Q: The target is a DUF2489 domain-containing protein from Gammaproteobacteria: MNASERKNITNLAQKIIDGSINIIEGCRQISSLKIEKEMRDNSDFLIIRGFESETDEYPLGIVRKNYNQESLRKLDKEIMTYLNESKPVILEACKNLIKKYGNSNV

The starting binder is an antibody Fv: VH: EVQLQQSGAEVVRSGASVKLSCTASGFTFDELFIHWVKQRPEKGLEWIGWILGPDRTNYVPKFQGKATMTADTSSNTAYLQLSSLTSEDTAVYYCNAMFQDGLKPEDYWGQGTLVTVSA VL: DIVMTQSQKFMSTSVGDRVSITCKASQNIGNDLAWYQQKPGQSPKLMIYSASSRHTGVPDRFTGSGSGTDFTLTISNMQSEDLADYFCQQRFDTPSTFGAGTKLELK

A model of the two together, with the target as the first chain:
């Protein structure tokens, strides 16, 4: 895995933890990375891919205008329950990715 | 309720060092990044870096060597040390915690600490 | 680093006016833009995230728009409590960077 790929992973992981990107979109972007071996074999990537799989139908961004407001309220309520349960595990996975692939050392 | 309380204003001589503190309440320090931000008049806001728990740090390159971030998890306090001070270091320094609550960002800032570097 | 440019340093306005503050990014940042409000002696306060989403408790008169490189914060029906310094911030890439600010003043 090259330096550009490592920077991309750690940038996305940091943005998820500090809320600069919403957690569903962040995990979608991590899951779309072309890092076949790590995506298959690393438990933190497996956790993130599992979360992405469970949330892949949830509407984000411009596609939300294709839904009526009552449907969006129902979807948002359902996803919030799942997020509250999943967030600690996803954040831990993101911290582990930063630890493994980040530029460490002072 | 999340709160970040920063140490008081400092007047320090050029060439000296200063250590600023940021004490968090309403969350466990090792769960969230604590960011440090420098604000000068006319220069805007600049990220210095972040600390996660006592042992993970990341510095924006221009602050490497200038800034040292540490933390004491028992007192839920983060520290920013600035070394070899010059007039360019005169600024307000903020600590900041950002995280997601559900899908929405939450953003908390300390009140800021003014550092004034004198000749 | 991504440079965020706010070309208007000061804007004179009156209560009830519609005010538009602009921000330009030096590269495409999608919608990864936030707007902050800062009053004298206070820390920054998040107003808009993701270019157009209002943060909790922000009045409807604050509207964020734009994507890519050109972004606008619009305040309709300007109120005296809206007099402040306004900064844009890109959250697209590290290090995150801010515009220099636009200060609203009473005419």
């Amino acid at each position: 895995m090259n330096a550009s790929e490592r920077k991309n992973i750690t940038n996305l992981a940091q943005k998820i933890i500090d809320g600069s990107i919403n957690i569903i979109e962040g995990c979608r972007q991590i899951s779309s990375l072309k890092i076949e071996k790590e995506m298959r074999d690393n438990s933190d990537f497996l956790i993130i891919r599992g979360f992405e799989s469970e949330t892949d139908e949830y509407p984000l961004g411009i596609v939300r205008k294709n839904y009526n407001q009552e449907s969006l309220r129902k979807l948002d309520k359902e996803i919030m329950t799942y997020l509250n349960e999943s967030k600690p595990v996803i954040l831990e996975a993101c911290k582990n990715l930063i630890k493994k692939y980040g530029n460490s050392n002072v | 309720e999340v709160q970040l309380q920063q140490s008081g204003a400092e007047v320090v001589r050029s060439g000296a060092s200063v250590k600023l503190s940021c004490t968090a309440s309403g969350f466990t320090f090792d769960e969230l990044f604590i960011h440090w931000v420098k604000q000068r008049p006319e220069k805007g806001l600049e990220w210095i870096g972040w600390i996660l728990g006592p042992d993970r740090t990341n510095y924006v390159p221009k602050f490497q060597g200038k800034a040292t971030m540490t933390a004491d998890t028992s007192s839920n306090t983060a520290y920013l040390q600035l070394s070899s001070l010059t007039s360019e270091d005169t600024a307000v320094y903020y600590c900041n915690a950002m995280f997601q609550d559900g899908l929405k960002p939450e953003d908390y800032w300390g009140q800021g600490t003014l550092v004034t570097v004198s000749a | 680093d991504i440079v965020m440019t706010q070309s208007q340093k000061f804007m004179s306005t009156s209560v009830g006016d519609r005010v538009s503050i602009t921000c330009k990014a030096s590269q495409n940042i999608g919608n990864d833009l936030a707007w902050y409000q800062q009053k004298p002696g206070q820390s920054p306060k998040l107003m808009i995230y993701s270019a157009s989403s209002r943060h909790t408790g922000v009045p409807d008169r604050f509207t964020g728009s734009g994507s890519g490189t050109d972004f606008t914060l619009t305040i309709s029906n300007m109120q005296s409590e809206d007099l402040a310094d306004y900064f844009c911030q890109q959250r697209f890439d590290t290090p995150s960077t801010f515009g220099a600010g636009t200060k609203l003043e009473l005419k």

Where do they meet?

A: Mainly at target residues Gln14 to Ile24, a loop and its flanking helix ends, with further contacts at target Tyr58, Leu83, Lys87, Lys95, Ile98 and Lys99. Numbering is sequential along each chain, with no antibody scheme. All structures and outcomes here are computed, not measured.

Q: After heavy-chain F99G, does binding go down?

A: No, it is predicted to go up. Both Phe and Gly at this CDR-H3 position make a backbone-to-backbone hydrogen bond with target Asp18. The ring seems dispensable, and glycine may let the loop settle more easily, though the contacts don't explain the gain. This mutant becomes the parent, the design that further edits build on.

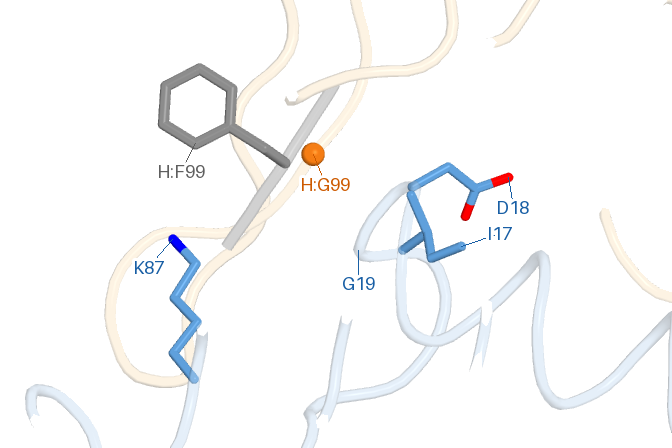
Heavy-chain F99G, with the old side chain gray, the new residue orange, and target Ile17, Asp18, Gly19 and Lys87 blue. Each close-up shows one of several predicted models, with close polar atoms joined by dashes; the text counts only contacts that most of the models share.

Q: Does heavy-chain L52W compromise binding relative to the parent?

A: Yes, predicted binding suffers. In CDR-H2, Leu52 rests against target Lys95, while tryptophan also reaches target Ile98 and Lys99. Touching more need not mean fitting better, and the ring may be too bulky beside this helix. Leucine stays.

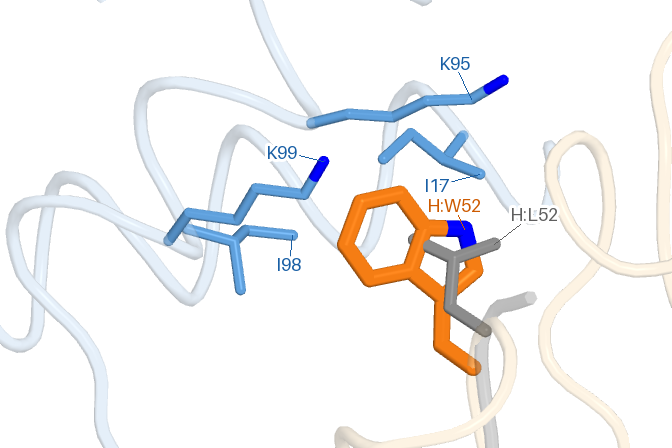
Heavy-chain L52W beside target Ile17, Lys95, Ile98 and Lys99.

Q: What is your verdict on light-chain D93Y: a help, a hindrance or neither?

A: A large predicted hindrance. Asp93 in CDR-L3 forms a salt bridge with target Lys7, whereas the mutant cannot be placed reliably on the target. Losing the negative charge is a likely cause, and aspartate stays.

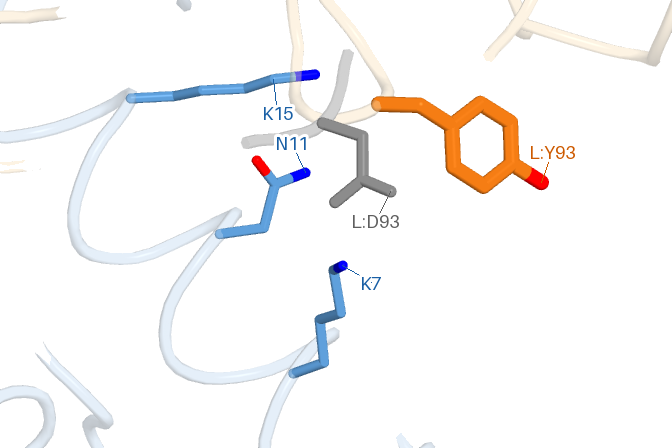
Light-chain D93Y with target Lys7, Asn11 and Lys15.

Q: Does heavy-chain G102S disrupt association with the target?

A: Yes, modelled association is severely disrupted. This CDR-H3 glycine only grazes target Ile23, Met80 and Leu83, yet serine leaves the binding arrangement uncertain. The loop may need glycine's small size or backbone freedom here, and the edit is dropped.

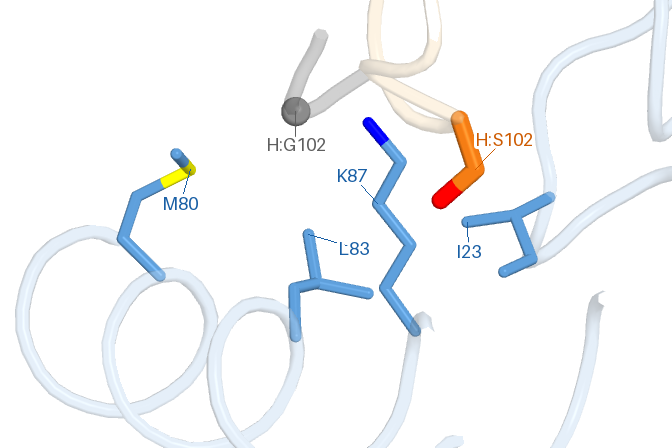
Heavy-chain G102S overlaid on the parent's pose, with target Ile23, Met80, Leu83 and Lys87.

Q: With heavy-chain E106N, does binding fall?

A: No, it is predicted to stay level. Neither residue keeps a steady contact with the target, which may be why removing this CDR-H3 charge matters little. The parent keeps Glu106.

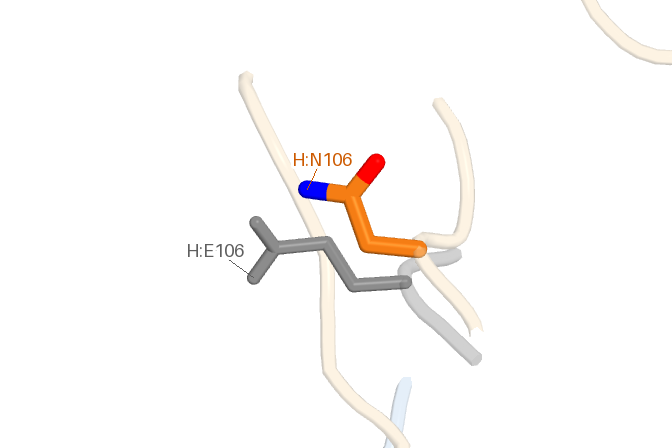
Heavy-chain E106N, with no target residue close enough to draw.

Q: Is binding compromised by heavy-chain Q100I?

A: Yes, greatly, in the prediction. Gln100 in CDR-H3 hydrogen-bonds to the backbone of target Ile16, Ile21 and Ile23 and lies against target Gly19, Asn22 and Ile23, while its own backbone bonds to target Lys87. Isoleucine's side chain cannot hydrogen-bond, which plausibly explains why the mutant finds no convincing fit. Glutamine stays.

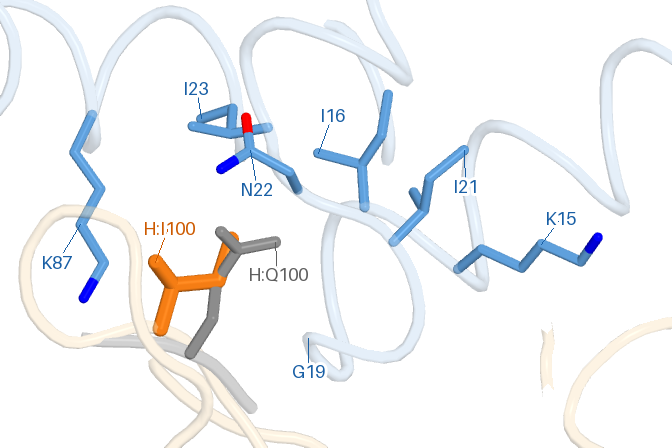
Heavy-chain Q100I among target Ile16, Gly19, Ile21, Asn22, Ile23 and Lys87.

Q: Are heavy-chain Q100E and L103I together a help, a hindrance or neither?

A: A large computed hindrance, so neither is kept. The parent has Gln100's hydrogen bonds, and its Leu103 nestles against target Asn22, Ile24, Tyr58 and Leu83. The mutant has no dependable placement. Glutamate lacks the amide's hydrogen-bond donor and isoleucine branches closer to the backbone, so either or both could be responsible.

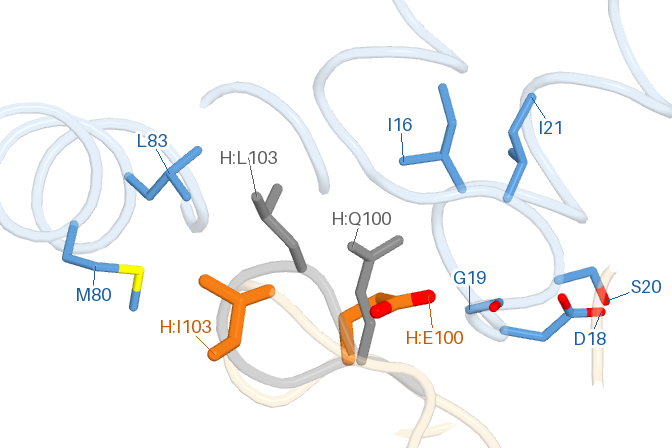
Heavy-chain Q100E and L103I overlaid on the parent's pose, with target Ile16, Gly19, Ile21, Met80 and Leu83.

Q: Does heavy-chain G102K disrupt association?

A: Yes, it is predicted to. Glycine's light contacts give way to lysine lying against target Met80, which heavy-chain Leu103 now meets too. Since serine also does poorly, glycine probably suits this turn, though the contacts don't explain why the larger lysine costs less. Glycine stays.

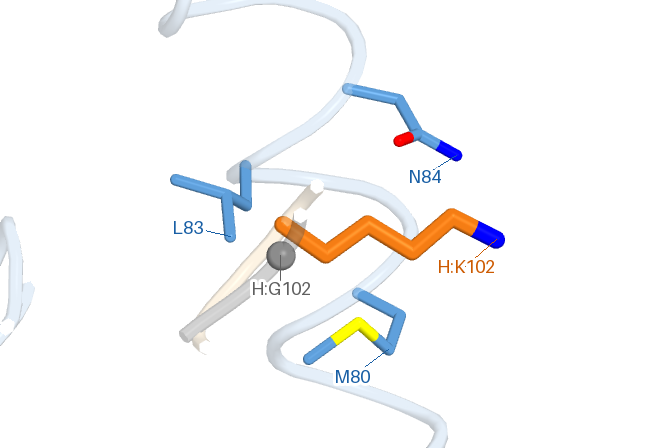
Heavy-chain G102K near target Met80, Leu83 and Asn84.

Q: After heavy-chain D101N plus L103Q, does binding drop?

A: Yes, predicted binding drops sharply. In the parent's CDR-H3, Asp101 just brushes target Lys87, while Leu103 covers the largely hydrophobic patch around target Ile24 and Leu83. The mutant's position is unresolved. A polar glutamine may suit that patch poorly, but the lost charge could also matter. Both edits are discarded.

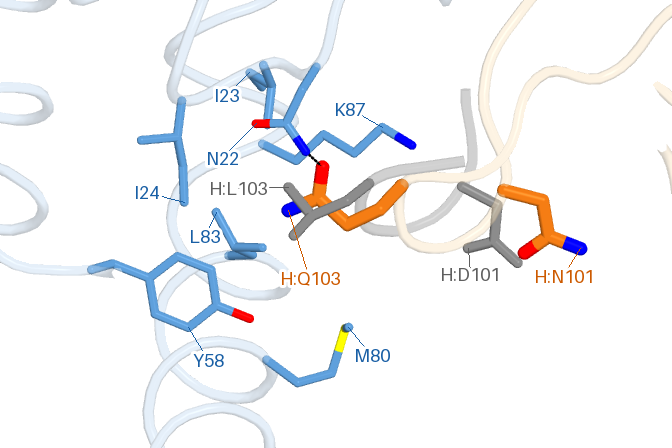
Heavy-chain D101N and L103Q with target Asn22, Ile24, Tyr58, Leu83 and Lys87.

Q: Does heavy-chain P105G compromise binding?

A: Yes, the expected loss is large. Pro105 makes only glancing contact with target Gly19, yet the mutant cannot be positioned with confidence. Proline's rigidity may hold CDR-H3 in shape, and it is retained.

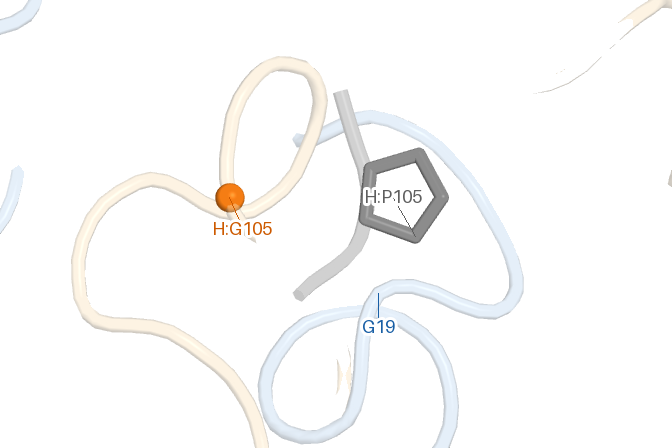
Heavy-chain P105G overlaid on the parent's pose, beside target Gly19.

Q: How do you judge heavy-chain F33I: help, hindrance or neither?

A: A predicted help. Phe33 in CDR-H1 sits against target Gln14 and Ile17, and isoleucine keeps both contacts while adding target Asp18. The smaller, branched side chain may fit this helix end more closely. The edit joins F99G in the parent.

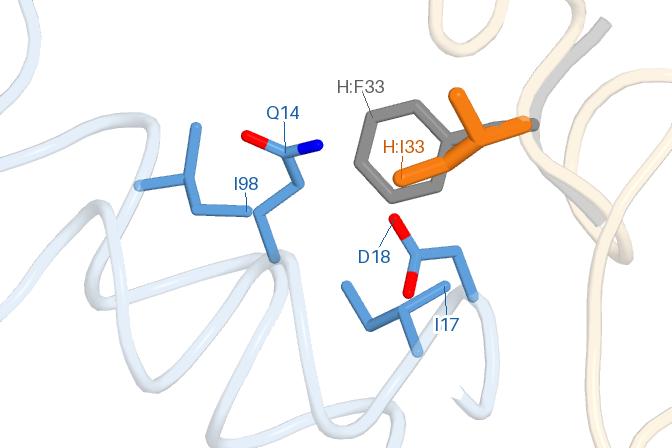
Heavy-chain F33I with target Gln14, Ile17, Asp18 and Ile98.

Q: Does light-chain D32V disrupt association?

A: Yes, computed association is much weaker. Asp32 in CDR-L1 forms a salt bridge with target Lys15, whereas valine merely skims target Ser20.

The heavy chain shifts too. Its Trp50, Gly99 and Gln100 lose hydrogen bonds to target Gln14, Asp18 and Ile21, respectively. Its Arg56 and Gln100 gain bonds to the backbone of target Lys99 and Ile17, and its Leu103 reaches target Met80. Leaving target Lys15 without a charged partner may unsettle the whole interface. The parent is unchanged.

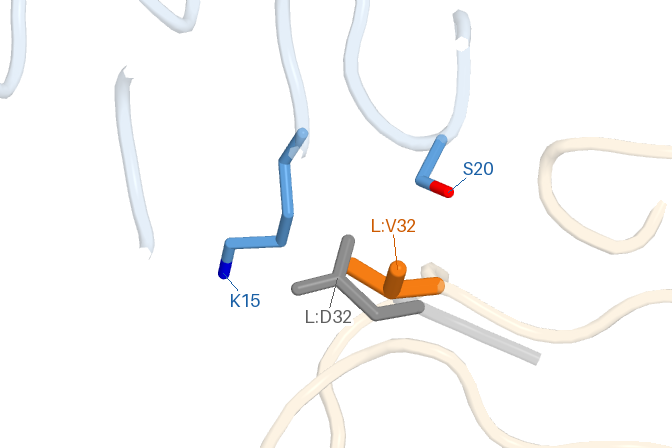
Light-chain D32V beside target Lys15 and Ser20.

Q: Does binding go down with heavy-chain R56D?

A: No, modelled binding stays about level. Arg56 in CDR-H2 lies along target Ile98, Lys99 and Gly102, hydrogen-bonding to target Ser104 and the Ile98 backbone. Aspartate keeps contact with target Lys99 and forms a salt bridge to it, while the backbone of light-chain Thr94 gains a bond to target Lys7. Gains and losses seem to cancel, and arginine stays.

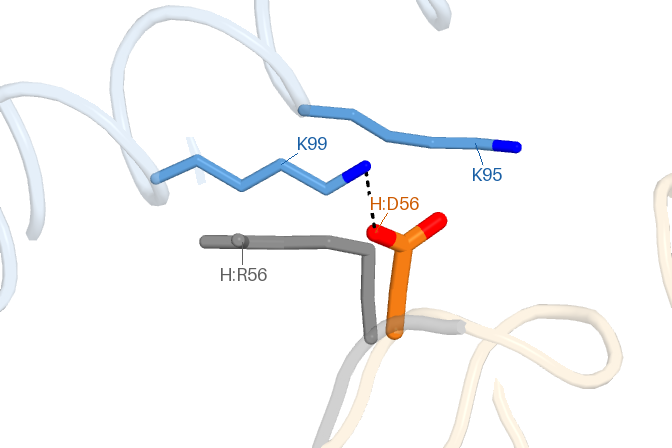
Heavy-chain R56D, with the parent overlaid on the mutant's pose, near target Lys95 and Lys99.

Q: Do light-chain D32V and F92D together compromise binding?

A: No, they are a predicted improvement. In CDR-L3, Asp92 keeps Phe92's backbone hydrogen bonds to target Asn11 and Lys15 and takes over Asp32's salt bridge to that lysine. Val32 now rests against target Ser20 and Ile21. Heavy-chain Leu103 gains contact with target Met80, while heavy-chain Trp50 loses its bond to target Gln14.

D32V alone does far worse on the same parent, so F92D rescues it, probably by restoring the charge pair. F92D alone is untested. Both edits carry forward.

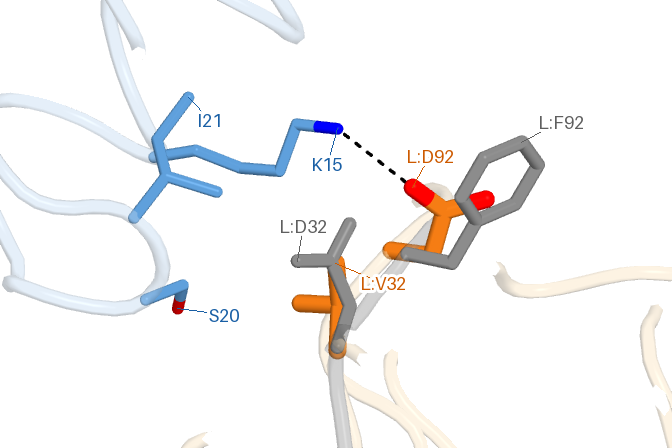
Light-chain D32V and F92D with target Lys15, Ser20 and Ile21.

Q: Is heavy-chain G53E a help, a hindrance or neither?

A: Neither, really, by prediction. Gly53 in CDR-H2 has no lasting target contact, while glutamate forms a salt bridge with target Lys95. That pairing may only just repay the cost of shedding water and ordering the side chain. Glycine stays.

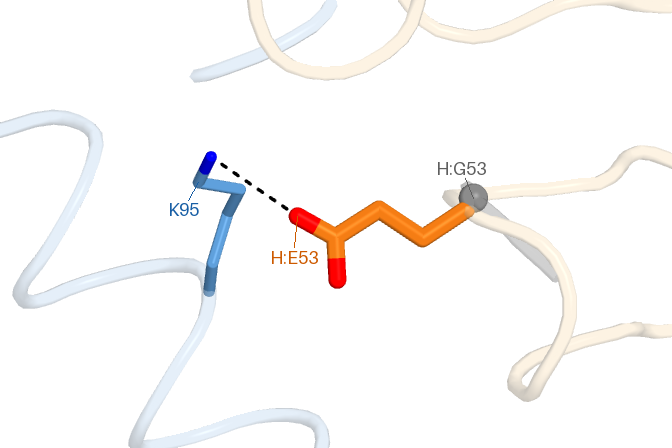
Heavy-chain G53E beside target Lys95.

Q: Which design is best overall?

A: The one with heavy-chain F33I and F99G and light-chain D32V and F92D. It is predicted to bind far better than the start, with moderate confidence in its interface.

Its sequence is: VH: EVQLQQSGAEVVRSGASVKLSCTASGFTFDELIIHWVKQRPEKGLEWIGWILGPDRTNYVPKFQGKATMTADTSSNTAYLQLSSLTSEDTAVYYCNAMGQDGLKPEDYWGQGTLVTVSA VL: DIVMTQSQKFMSTSVGDRVSITCKASQNIGNVLAWYQQKPGQSPKLMIYSASSRHTGVPDRFTGSGSGTDFTLTISNMQSEDLADYFCQQRDDTPSTFGAGTKLELK

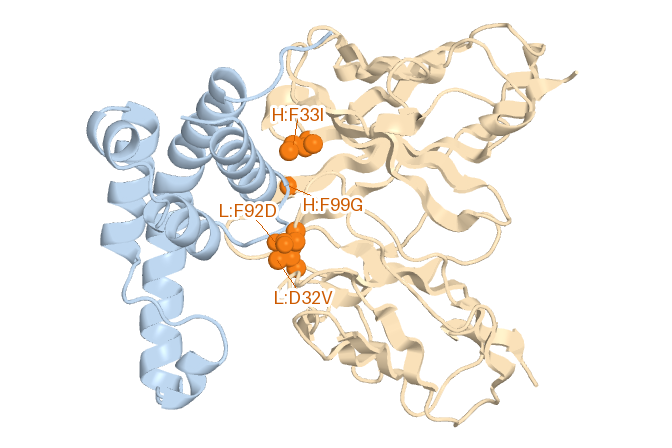
The final complex, with the target pale blue, the binder pale orange and side chains that differ from the start as orange spheres.

Q: What does this target want from a binder?

A: The predictions favor a CDR-H3 in which heavy-chain Gln100 offers an amide to the target loop's backbone and Leu103 covers the hydrophobic patch at target Ile24, Met80 and Leu83. Around them, they favor heavy-chain Gly99, Gly102 and Pro105, probably for loop shape, and a compact hydrophobic residue at heavy-chain position 33.

On the light chain, they favor acidic partners for two target lysines: Asp93 for Lys7 and Asp92 for Lys15, with Val32 useful only once Lys15 has that new partner. Salt bridges to target Lys95 or Lys99 bring no clear gain.

They argue against leaving target Lys7 or Lys15 unpaired, replacing heavy-chain Gln100, Gly102 or Pro105, and putting tryptophan at heavy-chain position 52. Changing heavy-chain Leu103 also looks risky, though that evidence comes only from paired edits.